The target was a bacterial cytidine deaminase, shown here possibly as a single domain.

Target sequence: MLEAARAALENAYSPYSSIRVAAAVLTGSGQIYAGCNIENSSYSLTICAERSCLFHALVHGEREFKAMAIITDSEQVTSPCGACRQVLAEFAPQMPIIFANPQGERLFSVDQLLPAQFTLQK

Starting nanobody, numbered sequentially along the chain: QVKLQESGGGLVQPGESLTLSCAVSVRLSDFIILGWYRQAPGKQREMVASILLDEVMDYLDSVKGRFTVSRDNTKNTVKLQMNSLKPEDTAIYYCNAKGLDKGESYDYWGQGTQVTVSS

The predicted pose of the binder on its target:
């Protein structure tokens, strides 16, 4: 899984921040999908590695997710951003996340990163 | 109390093999990641090999094809088969287990075992 994320890291498009992030997800079918951050000069249009990774798997029909590894070469990035937490929580609220930066590796749960998740269904 | 105990280190010649073993005091299924790290004198500790959820193995690029990580769930052991050893592989090797309990991460380390590859 980390191997797939490292390969995707080389394809990150980050001309504005110079921060590269990649992710890989292990699905319920045993497949691994990868993604990387794709920045836009209109920053609100930037797609994070976590979302591009998850969407990659979703387009292939995957709906069960076992774990996600997220890697970055930046010491400043220590956890997923809030928008990515909301997207991850939609599909995999209990999934473990391995987050790695130059300082080390940390393990999170999606639902611990986004308590009181925004929902529309009640 | 979780206890990790490494064994199998030693002094070998270049090109030789060693098998490291890590005895874990609880079931291996209690962890999300099991693996091996190493630290050479004056170097940062680095991940050598890992097993995610008993499904996915990851390796440091410089050891890929030479090292194989495995686990035995019935004996609660994690193994590192090290083939074609090089002087650059000389380090203290640490067993590591990572998991989540109620959303809080935990991280257990062994005491380390010395591997020395001489000419």
């Amino acid at each position: 899984m980390l191997e797939a994320a490292r390969a995707a890291l080389e394809n990150a498009y980050s001309p504005y921040s110079s921060i590269r992030v990649a992710a890989a997800v292990l699905t319920g079918s045993g497949q691994i999908y990868a993604g990387c951050n794709i920045e836009n000069s209109s920053y609100s249009l930037t797609i994070c590695a976590e979302r591009s990774c998850l969407f990659h798997a979703l387009v292939h029909g995957e709906r069960e997710f076992k774990a996600m590894a997220i890697i970055t070469d930046s010491e400043q990035v220590t956890s997923p951003c809030g928008a990515c937490r909301q997207v991850l929580a939609e599909f995999a609220p209990q999934m473990p996340i391995i987050f790695a930066n130059p300082q080390g590796e940390r393990l999170f749960s999606v639902d611990q990163l986004l308590p009181a998740q925004f929902t529309l269904q009640k | 109390q979780v206890k990790l105990q490494e064994s199998g280190g030693g002094l070998v010649q270049p090109g030789e093999s060693l098998t490291l073993s890590c005895a874990v005091s609880v079931r291996l299924s209690d962890f999300i990641i099991l693996g091996w790290y190493r630290q050479a004198p004056g170097k940062q500790r680095e991940m050598v090999a890992s097993i995610l959820l008993d499904e996915v193995m990851d390796y440091l690029d410089s050891v890929k094809g030479r090292f194989t990580v495995s686990r035995d769930n019935t004996k609660n052991t994690v193994k590192l088969q090290m083939n074609s050893l090089k002087p650059e592989d000389t380090a203290i090797y640490y067993c590591n287990a990572k998991g989540l309990d109620k959303g809080e991460s935990y991280d257990y380390w062994g005491q380390g075992t010395q591997v020395t590859v001489s000419s």

All structures and binding effects here were predicted from computer models, not measured.

## Step 1: I33L and E55Y

I33L in CDR1 and E55Y in CDR2 made predicted binding far worse. Binder Ile33 had rested against target Ile98, while binder Glu55 had touched target Leu26 and formed a salt bridge with Lys66. Tyrosine cannot supply that charge, but the variant could not be placed reliably, so the cause stayed unclear. The starting design remained the running best.

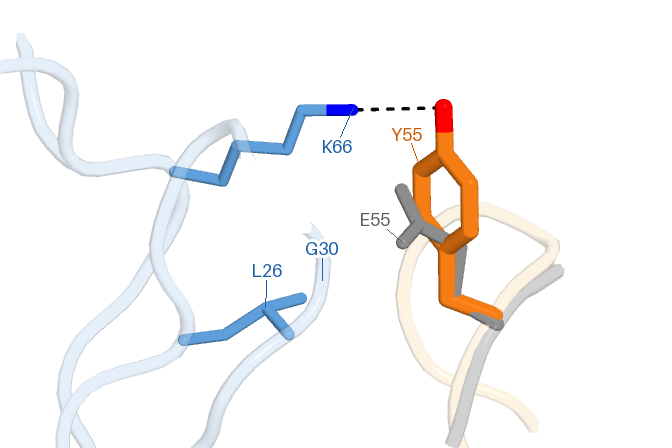
E55Y near target Leu26, Gly30 and Lys66, with the old side chain gray, the new one orange and target residues blue. Each close-up shows one of several predicted models, with close polar atoms joined by dashes; some don't hold up in repeat predictions, and the text doesn't count them.

## Step 2: L53F, K102N and S105G

For L53F in CDR2 with K102N and S105G in CDR3, the predicted result was a gain over the running best. Binder Phe53 lay against target Lys66, as leucine had, and position 102 made no lasting contact either way. Binder Ser105 had leaned on target Leu107, whereas Gly105 hydrogen-bonded to it backbone to backbone. Binder Gly103 gained a similar bond to target Ser109, though Glu55 lost its packing.

Glycine's flexibility may have let CDR3 settle along this target strand. All three mutations were carried forward, with none shown to be responsible alone.

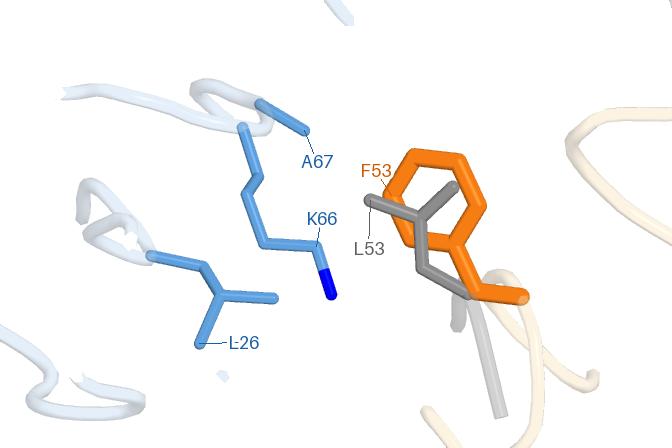
L53F beside target Leu26, Lys66 and Ala67.

## Step 3: L52I, M57E and G105S

With L52I and M57E in CDR2 and G105S in CDR3, the modelled hold loosened greatly. Binder Leu52 had covered target Met1, Ala67 and Ile98, Met57 had touched target Leu2, and Gly105 had bonded to target Leu107. No dependable complex emerged. A charge beside nonpolar Leu2 was one plausible liability, and all three mutations were dropped.

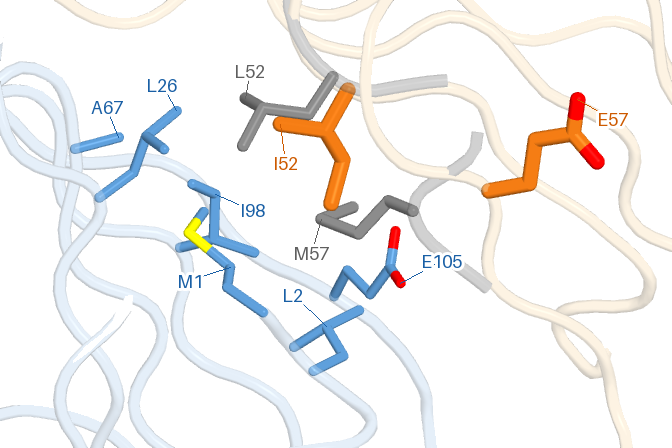
L52I and M57E among target Met1, Leu2, Ala67, Ile98 and Glu105.

## Step 4: S50T, L52G and E104R

S50T and L52G in CDR2, with E104R in CDR3, left predicted binding much weaker and were discarded. Binder Ser50 had hydrogen-bonded to target Glu105, and binder Glu104 had held target Gln112 by packing and a backbone hydrogen bond. The new arrangement was uncertain, but glycine could not have filled Leu52's place on the hydrophobic patch.

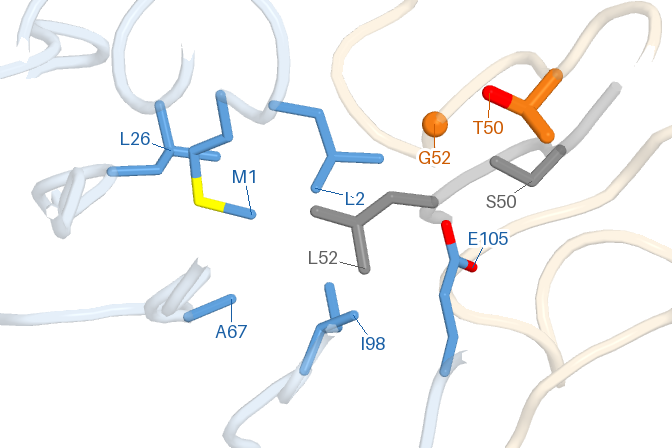
L52G and S50T near target Met1, Leu2, Ala67, Ile98 and Glu105.

## Step 5: F53L and G103S

The F53L and G103S variant showed a computed loss relative to the running best and was set aside. Binder Leu53 still met target Lys66, and Glu55 packed there again. Binder Ser103 hydrogen-bonded to target Ser109, but glycine's backbone pairing was gone, as was the bond from Gly105 to target Leu107. This suggested that a side-chain bond was a poor substitute for backbone pairing, although F53L may have contributed.

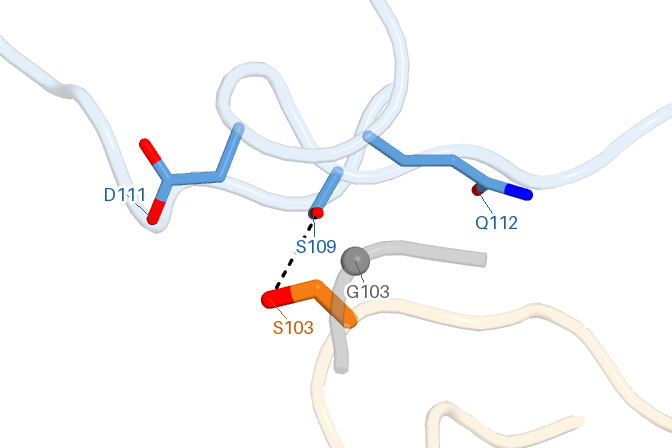
G103S beside target Ser109, Asp111 and Gln112.

## Step 6: I33F and D58E

Once I33F in CDR1 and D58E in CDR2 were present, the predicted grip slackened sharply, and neither was kept. Binder Ile33 had touched target Ile98. Binder Asp58 had lain against target Leu2 and formed a salt bridge with Arg6, close to the like charge of Glu105. Both replacements were larger and may have fitted badly, but there was no trustworthy pose to check.

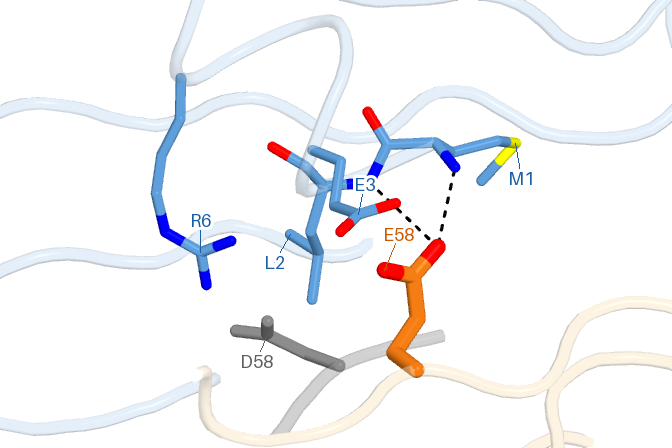
D58E near target Met1, Leu2, Glu3 and Arg6.

## Step 7: E55Y and M57Y

E55Y and M57Y, both in CDR2, improved predicted binding and entered the running best. Binder Glu55 by now had no stable contact, whereas Tyr55 reached target Leu26 and Gly30. Binder Met57 had touched only target Leu2; Tyr57 packed against Met1, Leu2 and Ala69 and paired its backbone with Met1 and Leu2. Binder Ile32 let go of target Leu107.

The rings probably buried more nonpolar surface. E55Y had also appeared in step 1, so its effect evidently depended on the accompanying changes.

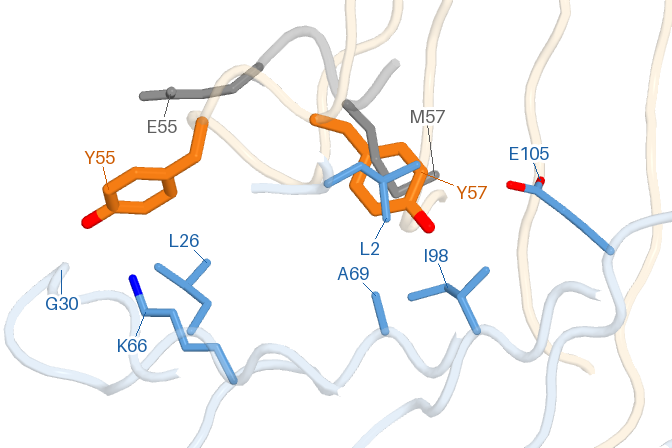
M57Y and E55Y among target Leu2, Leu26, Gly30, Lys66, Ala69 and Ile98.

## Step 8: Y55I and D107E

For Y55I in CDR2 with D107E in CDR3, the prediction was a gain, and both were adopted. Binder Ile55 kept tyrosine's contact with target Leu26 but exchanged Gly30 for Met1, a natural partner for an aliphatic side chain. Binder position 107 had no consistent contact before or after. Elsewhere, binder Tyr57 added packing against target Ile98 and Glu104 against target Gln112, so the benefit may have been partly indirect.

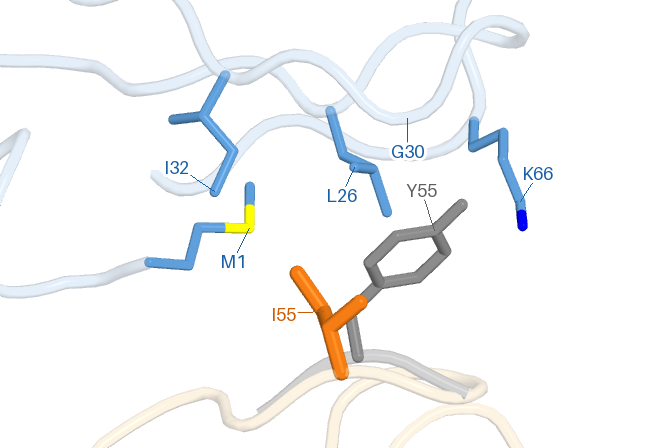
Y55I beside target Met1, Leu26, Gly30, Ile32 and Lys66.

## Step 9: F53L and G105W

With F53L and G105W, the expected hold became far looser, and the pair was rejected. Binder Phe53 had rested on target Lys66, and Gly105 had paired with target Leu107. The model gave no convincing placement. Leucine at 53 had been compatible with a complex before, which cast more suspicion on bulky tryptophan in the closely fitted CDR3.

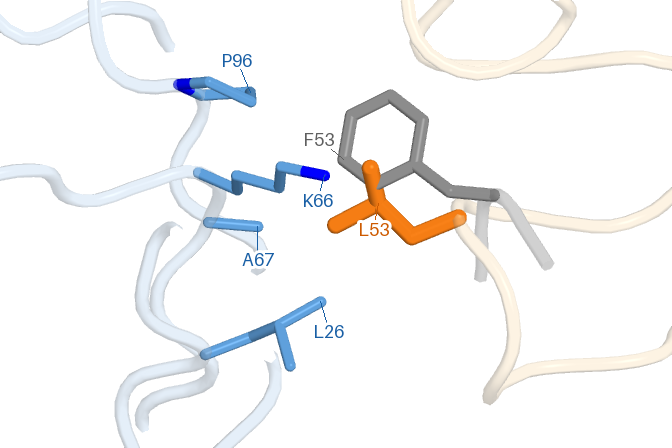
F53L near target Leu26, Lys66, Ala67 and Pro96.

## Step 10: L52I, L100W and D101R

L52I, together with L100W and D101R in CDR3, made computed binding far worse and was not retained. Binder Leu52 had contacted target Met1 and Ala67, and Leu100 had nestled against target Pro96, Leu107, Phe108 and Ser109. Asp101 had no regular partner. Two hydrophobic contact residues changed shape at once, and without a reliable pose their effects could not be separated.

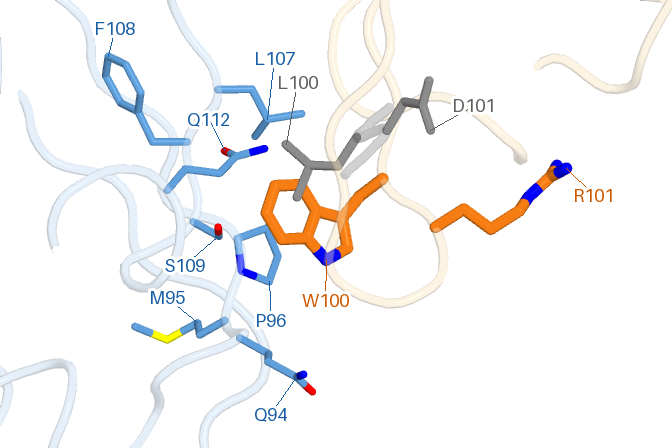
L100W and D101R near target Pro96, Leu107, Phe108, Ser109 and Gln112.

## Step 11: I55Y and L100W

The I55Y and L100W variant gave a large predicted loss, leaving the running best unchanged. Binder Tyr55 traded target Met1 for Gly30. Binder Trp100 kept target Leu107, Phe108 and Ser109 but lost Pro96. The backbone bonds from binder Gly103 and Gly105 disappeared, along with Glu104's packing on target Gln112. The large indole may have propped CDR3 away from the strand.

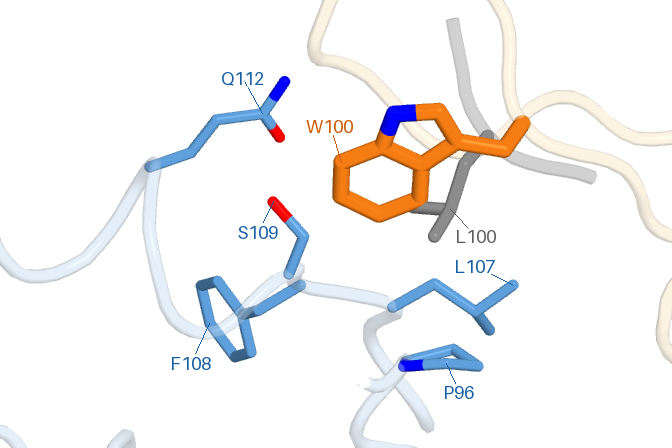
L100W against target Pro96, Leu107, Phe108, Ser109 and Gln112.

## Step 12: L52I, I55Y and L100W

With L52I, I55Y and L100W combined, the modelled hold weakened greatly, and none was kept. Binder Ile52 retained target Met1 and Ala67, and Tyr55 again met Leu26 and Gly30. Trp100 kept all of leucine's partners and added target Met95. However, binder Gly103 lost its backbone bond to target Ser109, Glu104 its packing on Gln112, and Tyr57 its contact with Ile98. Extra contact at one position apparently did not repay losses around it.

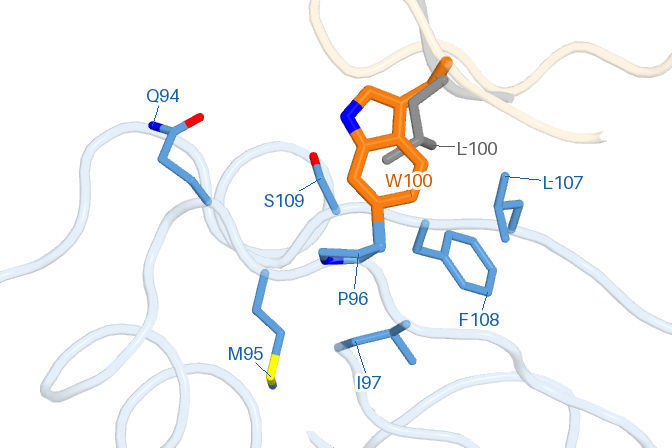
L100W beside target Met95, Pro96, Leu107, Phe108 and Ser109.

## Step 13: I33L and L100W

I33L and L100W lowered predicted binding and were dropped. Binder Leu33 touched target Ile98 as isoleucine had. Trp100 lost target Pro96, and the backbone bonds from binder Gly103 and Gly105 vanished again, as did Glu104's packing. Tryptophan was never tried alone, but the recurring disruption pointed to it being too large here.

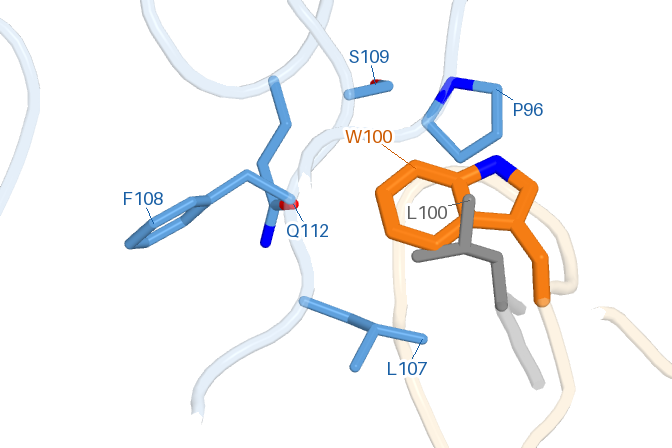
L100W near target Pro96, Leu107, Phe108, Ser109 and Gln112.

## Step 14: F53E and V56F

For F53E and V56F in CDR2, the computed result was a steep loss, and the running best stood. Binder Phe53 had packed against target Lys66, and Val56 had paired its backbone with target Met1. Glutamate might in principle have attracted the lysine, but no credible complex formed. Losing the ring at 53 or crowding position 56 could each have been responsible.

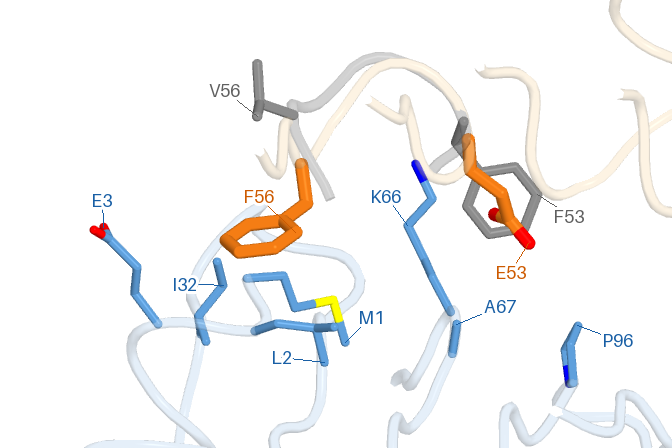
V56F and F53E, laid onto the earlier design's pose, near target Met1, Leu2, Ile32 and Lys66.

## Step 15: I33L, L34V and I55Y

With I33L and L34V in CDR1 and I55Y in CDR2, the predicted hold stayed about the same, so the running best was retained. Binder Leu33 only grazed target Ile98, while Leu52 gained contact with it, perhaps compensating. Position 34 had no persistent contact either way, and Tyr55 returned to target Leu26 and Gly30. Tyrosine thus seemed tolerable at 55, which made L100W the likelier problem in steps 11 and 12.

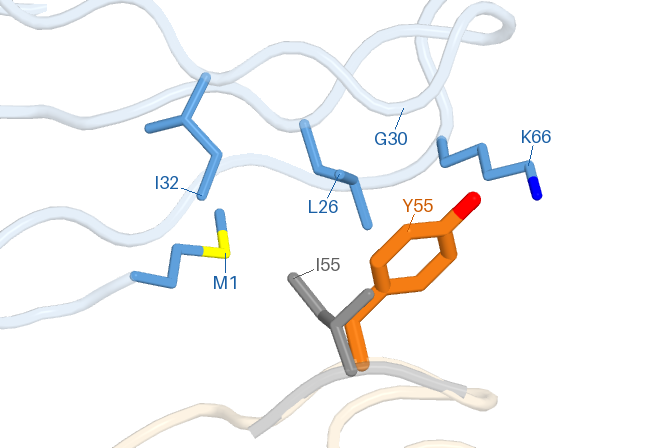
I55Y beside target Met1, Leu26, Gly30, Ile32 and Lys66.

## Step 16: Y57V and L100S

Y57V and L100S made expected binding far worse and were discarded. Binder Tyr57 had spanned target Met1, Leu2, Ala69 and Ile98, and Leu100 had covered the patch around target Pro96 and Phe108. The variant had no secure pose. Shrinking both residues probably removed too much buried nonpolar surface.

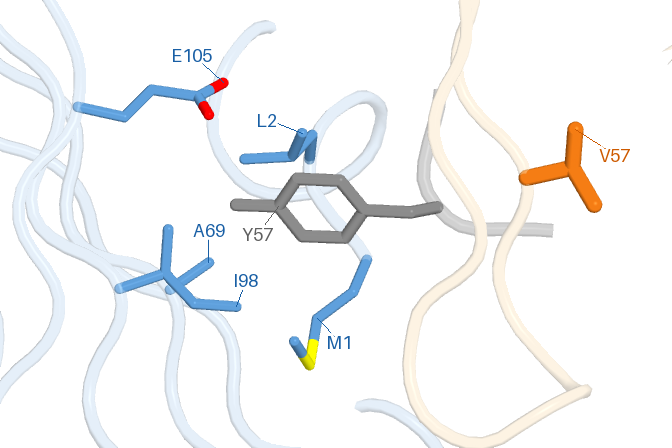
Y57V near target Met1, Leu2, Ala69, Ile98 and Glu105.

## Step 17: L52P and I55L

The L52P and I55L variant showed a large predicted loss and was not adopted. Binder Leu52 had touched target Met1 and Ala67, and Ile55 had touched Met1 and Leu26. The new placement was unreliable. Proline restricts the backbone and may have distorted CDR2, though I55L could not be cleared.

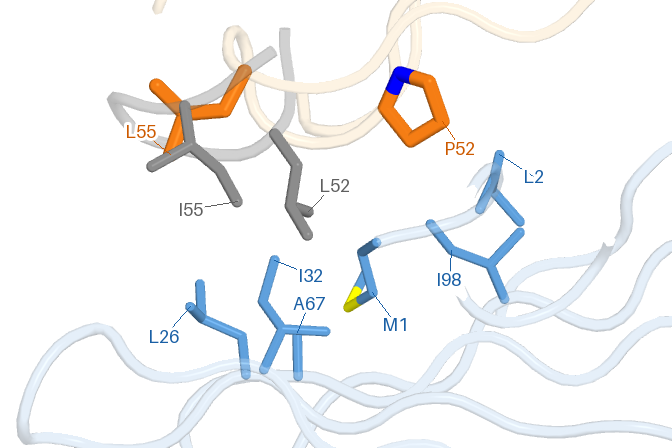
L52P and I55L among target Met1, Leu2, Leu26, Ala67 and Ile98.

## The final design and what the predictions favored

The overall best came from step 8 and carried L53F, E55I, M57Y, K102N, S105G and D107E. It was predicted to bind far better than the start, with moderate confidence in the interface.

Final sequence: QVKLQESGGGLVQPGESLTLSCAVSVRLSDFIILGWYRQAPGKQREMVASILFDIVYDYLDSVKGRFTVSRDNTKNTVKLQMNSLKPEDTAIYYCNAKGLDNGEGYEYWGQGTQVTVSS

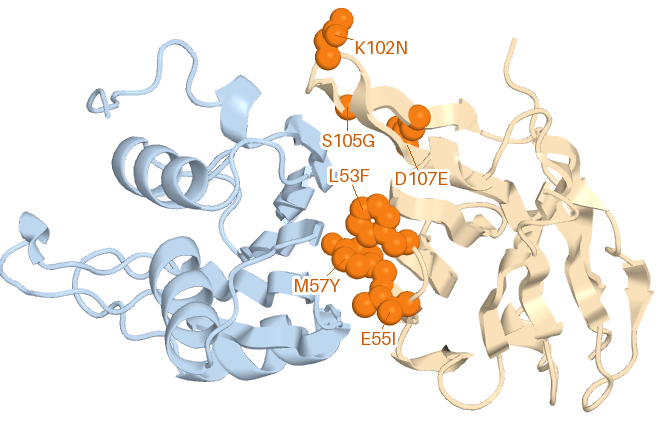
The whole final complex, with the target pale blue, the binder pale orange and side chains that differ from the start as orange spheres.

The predictions favored hydrophobic packing combined with backbone pairing at two sites. In CDR2, this meant leucine at 52 against target Met1 and Ala67, phenylalanine at 53 against Lys66, and isoleucine or tyrosine at 55 against Leu26. Binder Val56 and Tyr57 paired with the target's N-terminal backbone, with Tyr57 also reaching Ala69 and Ile98.

In CDR3, they favored leucine at 100 against target Pro96 and Phe108, and glycines at 103 and 105 bonding to target Ser109 and Leu107, with Glu104 against Gln112. Binder Ile32 and Ile33 added packing on target Pro96 and Ile98. Salt bridges joined binder Asp58, Lys64 and Lys98 to target Arg6, Glu3 and Glu105, respectively.

The changes to avoid, all inferred from combined mutations, were tryptophan at 100, side chains at 103 or 105, replacement of Leu52, acidic residues at 53 or 57, and small residues at 57 and 100.